# Designing a nanobody against a Neglectibacter timonensis sigma factor

A tryptophan on one of the target's helices offers a binder a broad aromatic surface, with a glutamate right beside it. The target is a sigma factor from Neglectibacter timonensis, possibly just one domain of it, and the binder is a 126-residue nanobody. All complexes here are computer models, so every binding outcome is a prediction, not a measurement.

Target: MVEKPKTAVLIQAARKGDRQAFTTLIGFYRQTLYATAMAITHNENNAMDAIQDTVLSMWEKLGSLKKPAYFKSWMTRILINRKLQVQVGHPAVENWGFR

Starting nanobody: QVQLQESGGGLVQAGGSLRLSCAASGNTSGFISLGWYRQAPGKERELVASILTDWFIRYADSVKGRFTISRDNAKNTVYLQMNSLKPEDTAVYYCAATTTKSPYSPSGNKGRDIYWGQGTQVTVSS

The predicted pose of the binder on its target:
Amino acid sequence: MVEKPKTAVLIQAARKGDRQAFTTLIGFYRQTLYATAMAITHNENNAMDAIQDTVLSMWEKLGSLKKPAYFKSWMTRILINRKLQVQVGHPAVENWGFR
Amino acid sequence: QVQLQESGGGLVQAGGSLRLSCAASGNTSGFISLGWYRQAPGKERELVASILTDWFIRYADSVKGRFTISRDNAKNTVYLQMNSLKPEDTAVYYCAATTTKSPYSPSGNKGRDIYWGQGTQVTVSS
Repeated sequence: MVEKPKTAVLIQAARKGDRQAFTTLIGFYRQTLYATAMAITHNENNAMDAIQDTVLSMWEKLGSLKKPAYFKSWMTRILINRKLQVQVGHPAVENWGFR
Repeated sequence: QVQLQESGGGLVQAGGSLRLSCAASGNTSGFISLGWYRQAPGKERELVASILTDWFIRYADSVKGRFTISRDNAKNTVYLQMNSLKPEDTAVYYCAATTTKSPYSPSGNKGRDIYWGQGTQVTVSS
């Protein structure tokens, strides 16, 4: 197997606006995102909403990641916090679909 | 700051195909999500398809299996291939982009911006 690319390199590139680096980086975690979102929402449509919101939030908040080593836990916290906001009828999902 | 230009709409017979294109220009840094929406007369604007990453694509139930969204990152262009068109698909189709500020925004997050194209008419005759 090809060795996994260094996460820190991809994070720094994404922080400079390299969208391909960001897409590659989050792609390593697509299974984690899906499993976590399904465990929280118990509904595939709601899980997909939560994942989409999380990815956009990660792009917005990438500067808040203090160390590259915290990436997975930082990502997971964003997903969990976004799910809580969606559960209380937060309008954050209106940007990706008309409700 | 961002401009979206749709093309490819028109009149087509039921069962036919059209391919919509949407080119994004201007400051595209932070471009995360591109999609297609449509609005028929007397109805609310609805999501047709969106693409967030190559592995994360969403479709409205009414178009699954008939429409395909794709993206050319080098050209900042999104496409909607519409096959097996029905009169119910008649609408103005809008391209939309969801953007954010740079990941290194020192002033914090001001939320997300949605940019809309001018729309392109698709008319499907029976």

Numbering runs sequentially along each chain, not by an antibody scheme. All mutations are in the nanobody, and target residues are marked as such. Each mutant is compared with the parent sequence, meaning the best design so far.

## CDR3 and the surface near target Trp59

Pro103 rests on target Trp59 and Leu62, while Thr98 grazes target Leu56 and Trp96. What does T98S+P103L do?

Result: The pair is predicted to weaken binding and is dropped. Neither new residue keeps a steady contact, the nanobody shifts, and Arg112 loses its salt bridge to target Glu60. Proline may have helped shape the loop, though either mutation could be responsible.

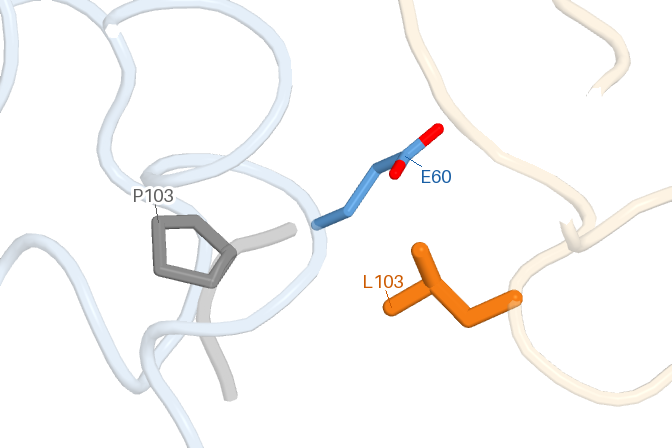
P103L near target Glu60, with the old binder laid onto the new pose (old side chain gray, new orange, target blue). Each close-up shows one of several predicted models, with close polar atoms joined by dashes; only those that persist from model to model count as bonds in the text.

Tyr104 lies against target Arg15, and Ile114 brushes target Asn95. How does Y104T+I114L fare?

Result: Predicted binding hardly changes, and the parent sequence stays. Both contacts disappear, suggesting that they contribute little.

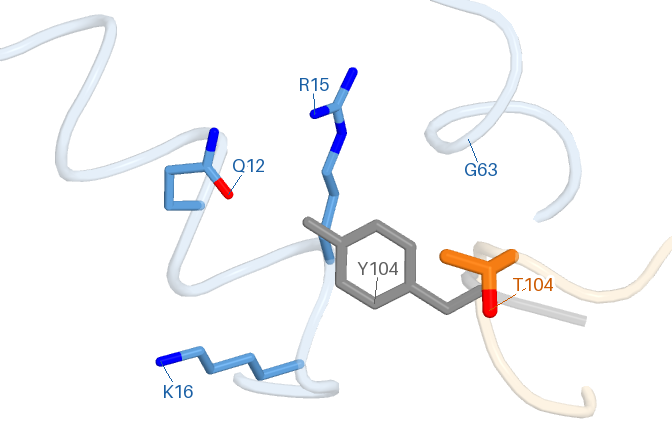
Y104T with target Gln12, Arg15, Lys16 and Gly63.

## CDR2 and the hydrophobic patch

Thr53 touches target Thr23, and Ser105 has no steady partner. What follows from T53L+S105L?

Result: This mutant is predicted to strengthen binding and becomes the parent sequence. In an adjusted pose, Leu53 reaches target Phe22, Thr23, Ile26 and Val55, while Leu105 makes no lasting contact. Better filling of this nonpolar patch is the likely reason, although the mutations are not tested separately.

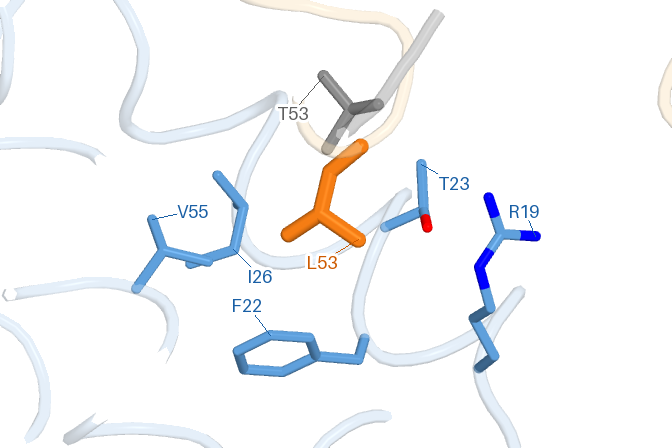
T53L among target Arg19, Phe22, Thr23, Ile26 and Val55.

Phe56 now sits among target Ile26, Arg30, Leu33, Met48 and Ile51, and Thr98 meets target Leu56. What about F56Y+T98D?

Result: Binding is predicted to weaken, so neither mutation is kept. Tyr56 hydrogen-bonds to the backbone of target Arg30 but leaves target Ile26 and Leu33, and Asp98 bonds to target Gln52. The new polar bonds probably fail to repay the lost hydrophobic packing.

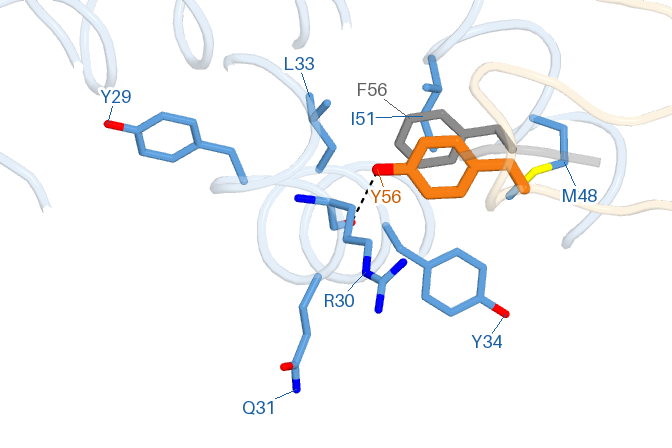
F56Y with target Arg30, Leu33, Met48 and Ile51.

Leu52 covers target Ile51, Gln52 and Val55, alongside Leu53 and Phe56 in the patch. What is the effect of L52S+L53S+F56L?

Result: The combination is predicted to weaken binding sharply and is discarded. No reliable pose emerges. Shrinking three nonpolar side chains, two of them to serine, plausibly removes the core of the interface.

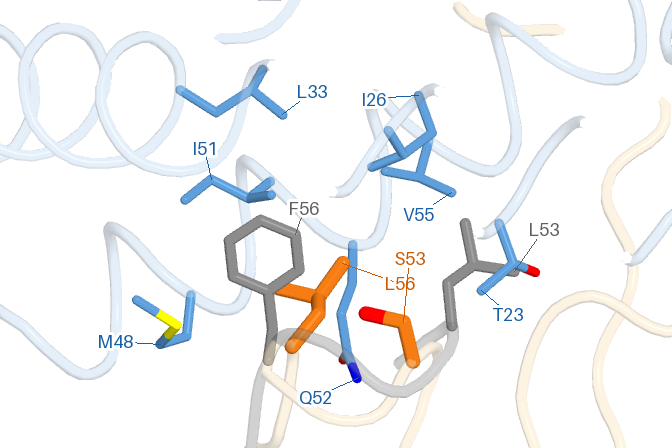
F56L and L53S near target Ile26, Leu33, Met48, Ile51 and Val55.

Asp54 leans on target Thr23, and Phe56 still occupies its nonpolar pocket. Where does D54G+F56S lead?

Result: A large loss of binding is predicted, and the parent sequence stands. Gly54 has no steady contact, Ser56 keeps only target Met48, and neighboring residues slip off target Phe22 and Val55. Emptying the pocket is a likely cause, perhaps compounded by glycine's flexibility.

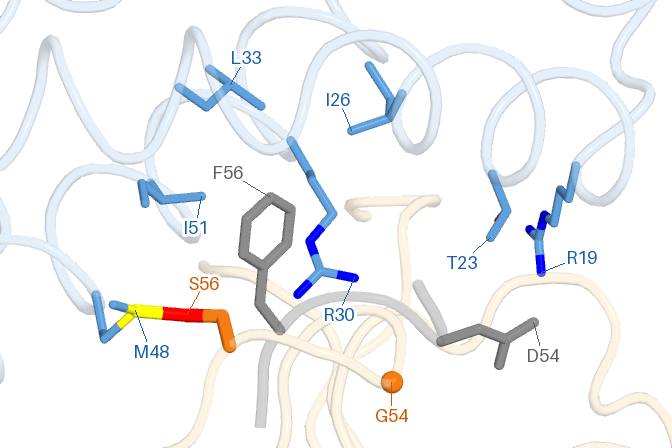
F56S and D54G with target Thr23, Ile26, Leu33, Met48 and Ile51.

Trp55 lies across target Thr23, Ile26, Gly27 and Arg30, bonding to the backbone of the first, and Thr98 contacts target Leu56. How does W55L+T98V compare?

Result: Predicted binding is about level, and the mutant is not adopted. Leu55 covers much the same surface and bonds to target Arg30 through its own backbone, while Val98 adds target Trp96. The large ring seems dispensable.

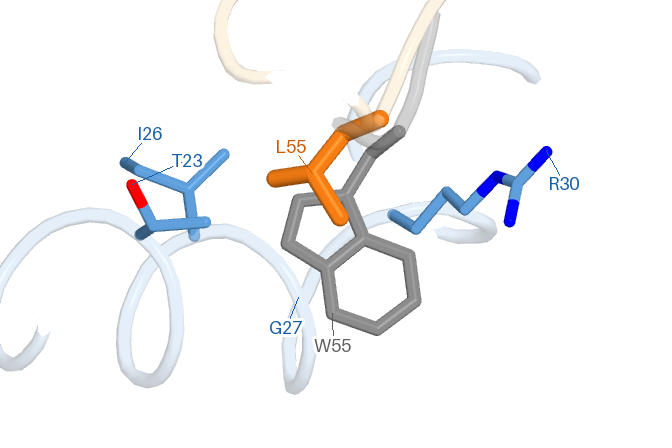
W55L beside target Thr23, Ile26, Gly27 and Arg30.

## Around target Gln52 and Asp49

Ser33 in CDR1 only just reaches target Gln52. Thr100 in CDR3 hydrogen-bonds to target Trp59 and also touches target Glu60. What does S33N+T100L bring?

Result: No clear change in binding is predicted, so the parent sequence remains. Asn33 bonds to target Gln52, and Leu100 meets target Arg19 and Trp59. CDR2 loses contacts with target Phe22 and Thr23, which may offset these gains.

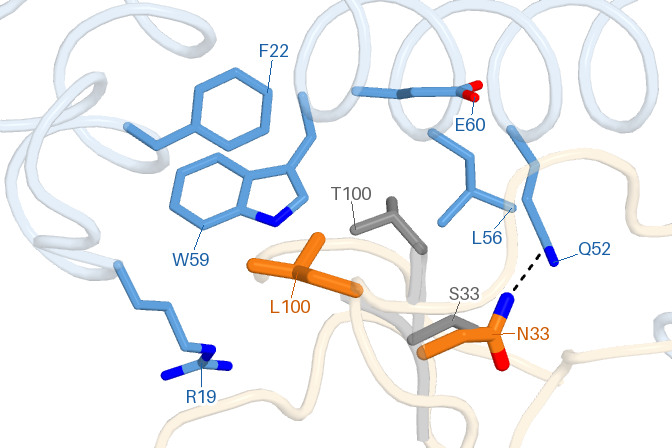
T100L and S33N with target Arg19, Gln52, Trp59 and Glu60.

The backbone of Phe31 bonds to target Arg19. Arg58 touches target Met48 and forms a salt bridge with target Asp49. What happens with F31K+R58H?

Result: These mutations are predicted to weaken binding and are set aside. His58 bonds to target Asn45 but, being shorter and mostly uncharged, forms no salt bridge. Lys31 loses the backbone bond and places a positive charge near target Arg19. Either change could explain the decline.

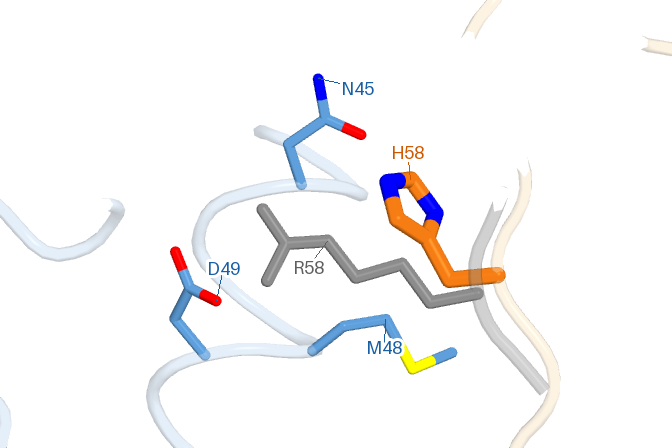
R58H beside target Asn45, Met48 and Asp49.

Ser33 and Tyr59 make only glancing contact, with target Gln52 and Asn45 respectively. Does S33G+Y59N matter?

Result: Weaker binding is predicted, and the pair is dropped. Both contacts vanish, the pose moves, and Arg112 loses its salt bridge to target Asp53. Such faint contacts explain little, so the mutations may act through the nanobody's own shape.

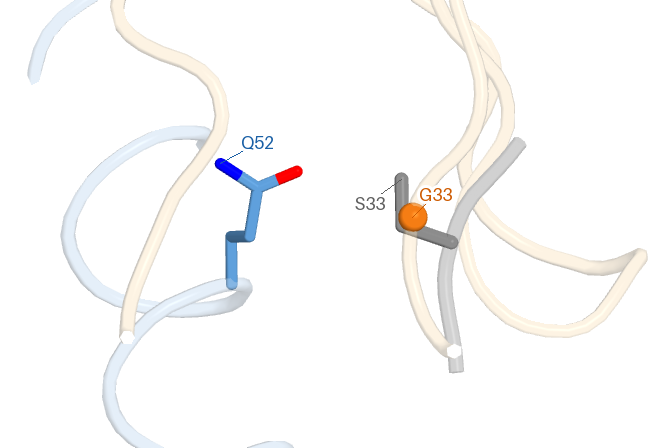
S33G near target Gln52.

With Ser33 still at the edge of target Gln52 and Arg58 paired with target Asp49, what does S33K+R58K do?

Result: It is predicted to strengthen binding and becomes the new parent sequence. Lys58 preserves the salt bridge, while Lys33, Ser50 and the backbone of Phe56 all bond to target Gln52. Satisfying that glutamine while keeping the charge pair probably helps.

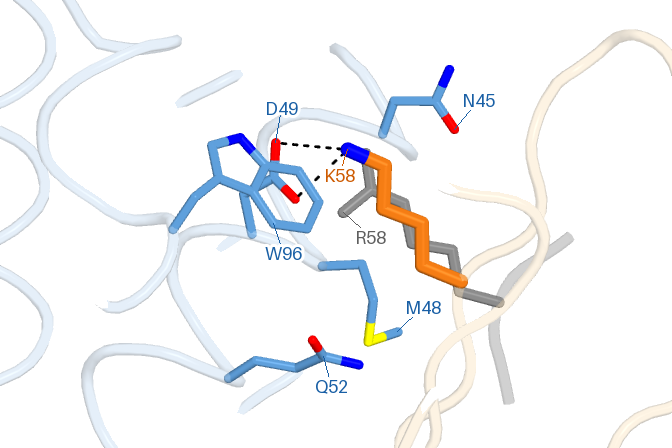
R58K with target Asn45, Met48, Asp49 and Gln52.

Thr28 bonds through its backbone to target Arg19, and Lys58 contacts target Asn45 and Asp49. How does T28S+K58V turn out?

Result: The mutant is predicted to weaken binding and is not kept. Ser28 loses its bond, Val58 touches only target Met48, and Phe56 loses part of its packing. As with histidine, losing the positive charge at 58 accompanies a decline, though a second mutation is present both times.

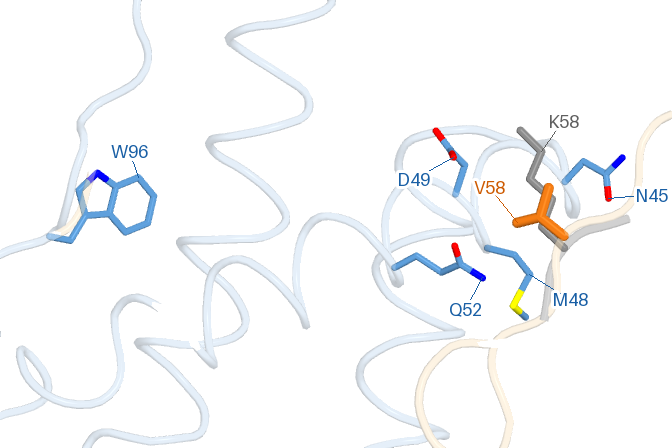
K58V with target Asn45, Met48 and Asp49.

## The loops between target Arg19 and Glu60

Thr100 contacts target Trp59 and Glu60, hydrogen-bonding to the former, while Ser102 has no steady partner. What comes of T100V+S102I?

Result: Predicted binding stays much the same, as does the parent sequence. Val100 retains the packing without the hydrogen bond, so that bond seems optional. Ile102 merely skims target Gly17.

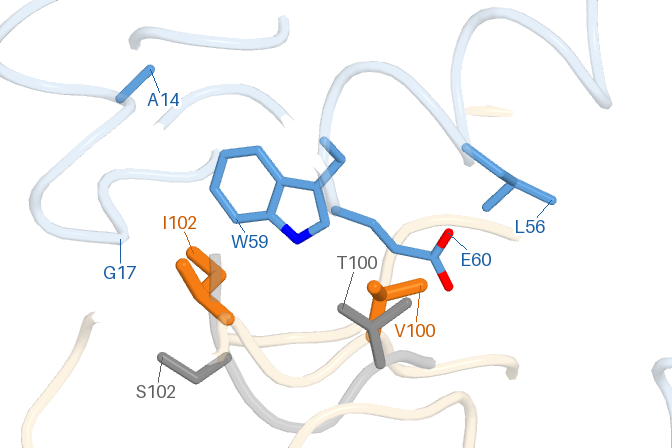
T100V and S102I with target Gly17, Trp59 and Glu60.

Ile32 contacts target Arg19, Leu56 and Trp59. Trp55 rests on target Thr23, Gly27 and Arg30, and Pro103 now grazes target Glu60 and Gly63. What is the effect of I32M+W55L+P103E?

Result: Together they are predicted to strengthen binding, and all three are carried forward. Met32 adds target Phe22, and Leu55 adds target Ile26. Glu103 makes a backbone-to-backbone bond with target Glu60 despite their like charges. W55L was neutral in its earlier pairing, so methionine's reach or the new CDR3 bond may matter more.

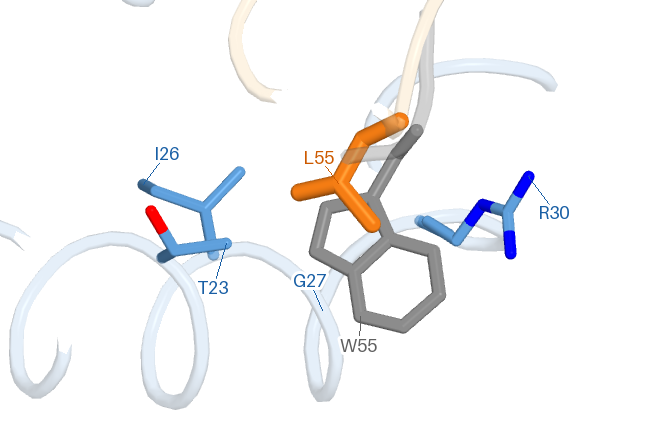
W55L against target Thr23, Ile26, Gly27 and Arg30.

Ser50 bonds to target Gln52, Leu53 touches target Phe22, and Lys101 brushes target Trp59 and Glu60. What about S50P+L53I+K101W?

Result: Binding is predicted to weaken greatly, and the mutant is discarded. With no dependable pose, the cause is uncertain. Proline is one suspect, since it lacks serine's hydroxyl and can distort a beta strand.

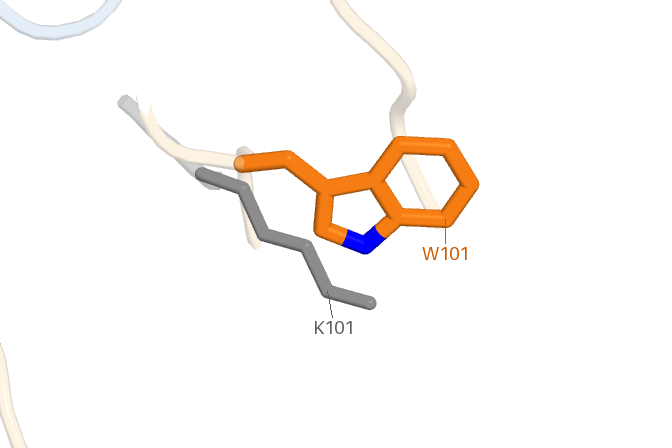
K101W, with the mutant laid onto the earlier design's pose and no target residue close enough to draw.

Gly30 lightly touches target Arg19, and Tyr59 does the same with target Asn45. What does G30S+Y59H do?

Result: The prediction is essentially unchanged binding, so neither is retained. Both contacts stay faint, as fits positions on the rim.

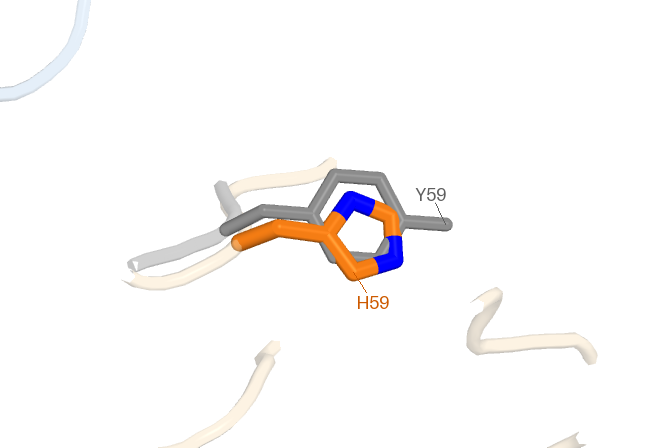
Y59H, with no target residue close enough to draw.

Leu52 lies on target Gln52, Val55 and Leu56, while Ser102 now skims target Trp59 and Glu60. How does L52V+S102I fare?

Result: The pair is predicted to strengthen binding and becomes the parent sequence. Val52 keeps target Gln52 and Val55, Lys33 takes over target Leu56, and the backbone of Ile102 bonds to target Glu60. The smaller, still nonpolar valine may let the nanobody settle better, though its effect is not isolated.

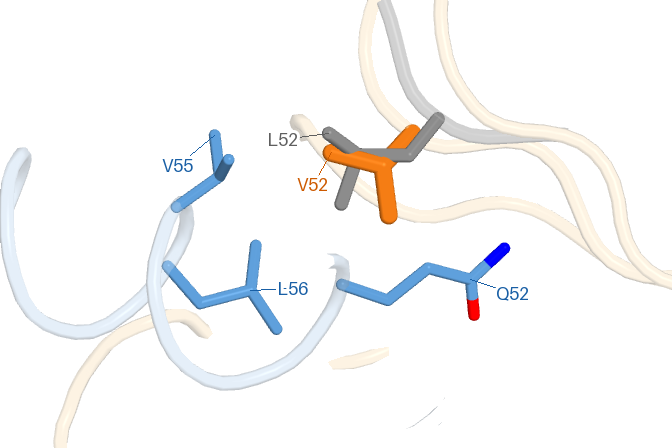
L52V with target Gln52, Val55 and Leu56.

Phe31 and Ile102 bond through their backbones to target Arg19 and Glu60, respectively. What follows from F31Y+I102L?

Result: Predicted binding is about equal, and the parent sequence is kept. Leu102 preserves its bond, which needs no particular side-chain group. Tyr31 loses its bond at little apparent cost.

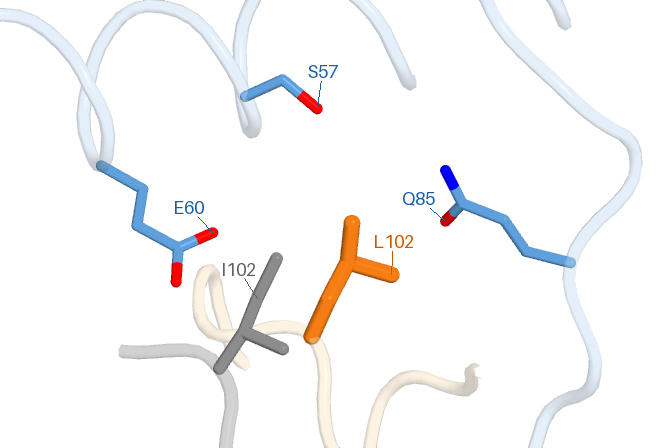
I102L near target Ser57, Glu60 and Gln85.

## What this target wants

The best design carries I32M+S33K+L52V+T53L+W55L+R58K+S102I+P103E+S105L. It has a confidently modeled interface and is predicted to bind far more strongly than the starting nanobody.

Final nanobody: QVQLQESGGGLVQAGGSLRLSCAASGNTSGFMKLGWYRQAPGKERELVASIVLDLFIKYADSVKGRFTISRDNAKNTVYLQMNSLKPEDTAVYYCAATTTKIEYLPSGNKGRDIYWGQGTQVTVSS

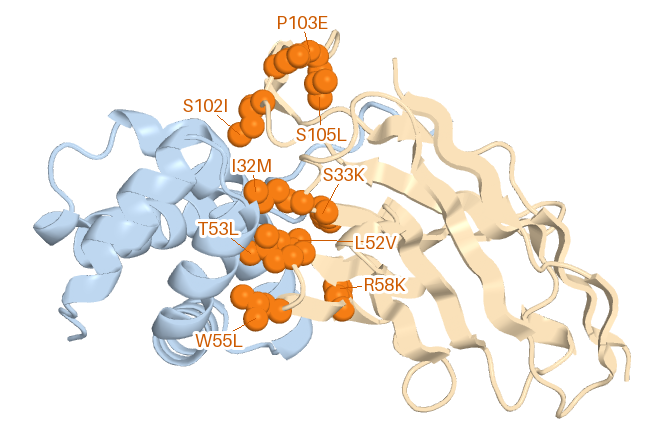
The final complex, target pale blue and nanobody pale orange, with side chains that differ from the start as orange spheres.

The predictions favor a nonpolar CDR2 core, with Phe56 against target Ile26, Leu33, Met48 and Ile51, Leu53 on target Phe22, and Val52 on target Val55. Leucine suffices at 55. Met32 extends the packing to target Leu56 and Trp59, and position 100 accepts threonine, valine or leucine against that tryptophan.

Around this core, they favor a positive residue at 58 for target Asp49 and a hydrogen-bonding Ser50 for target Gln52, with Lys33 nearby. The backbone at 102 meets target Glu60. Arg112, never mutated, pairs with target Asp53.

The changes to avoid, all seen only in combinations, are small or polar replacements in the CDR2 core, loss of the charge at 58, glycine at 33 and proline at 50.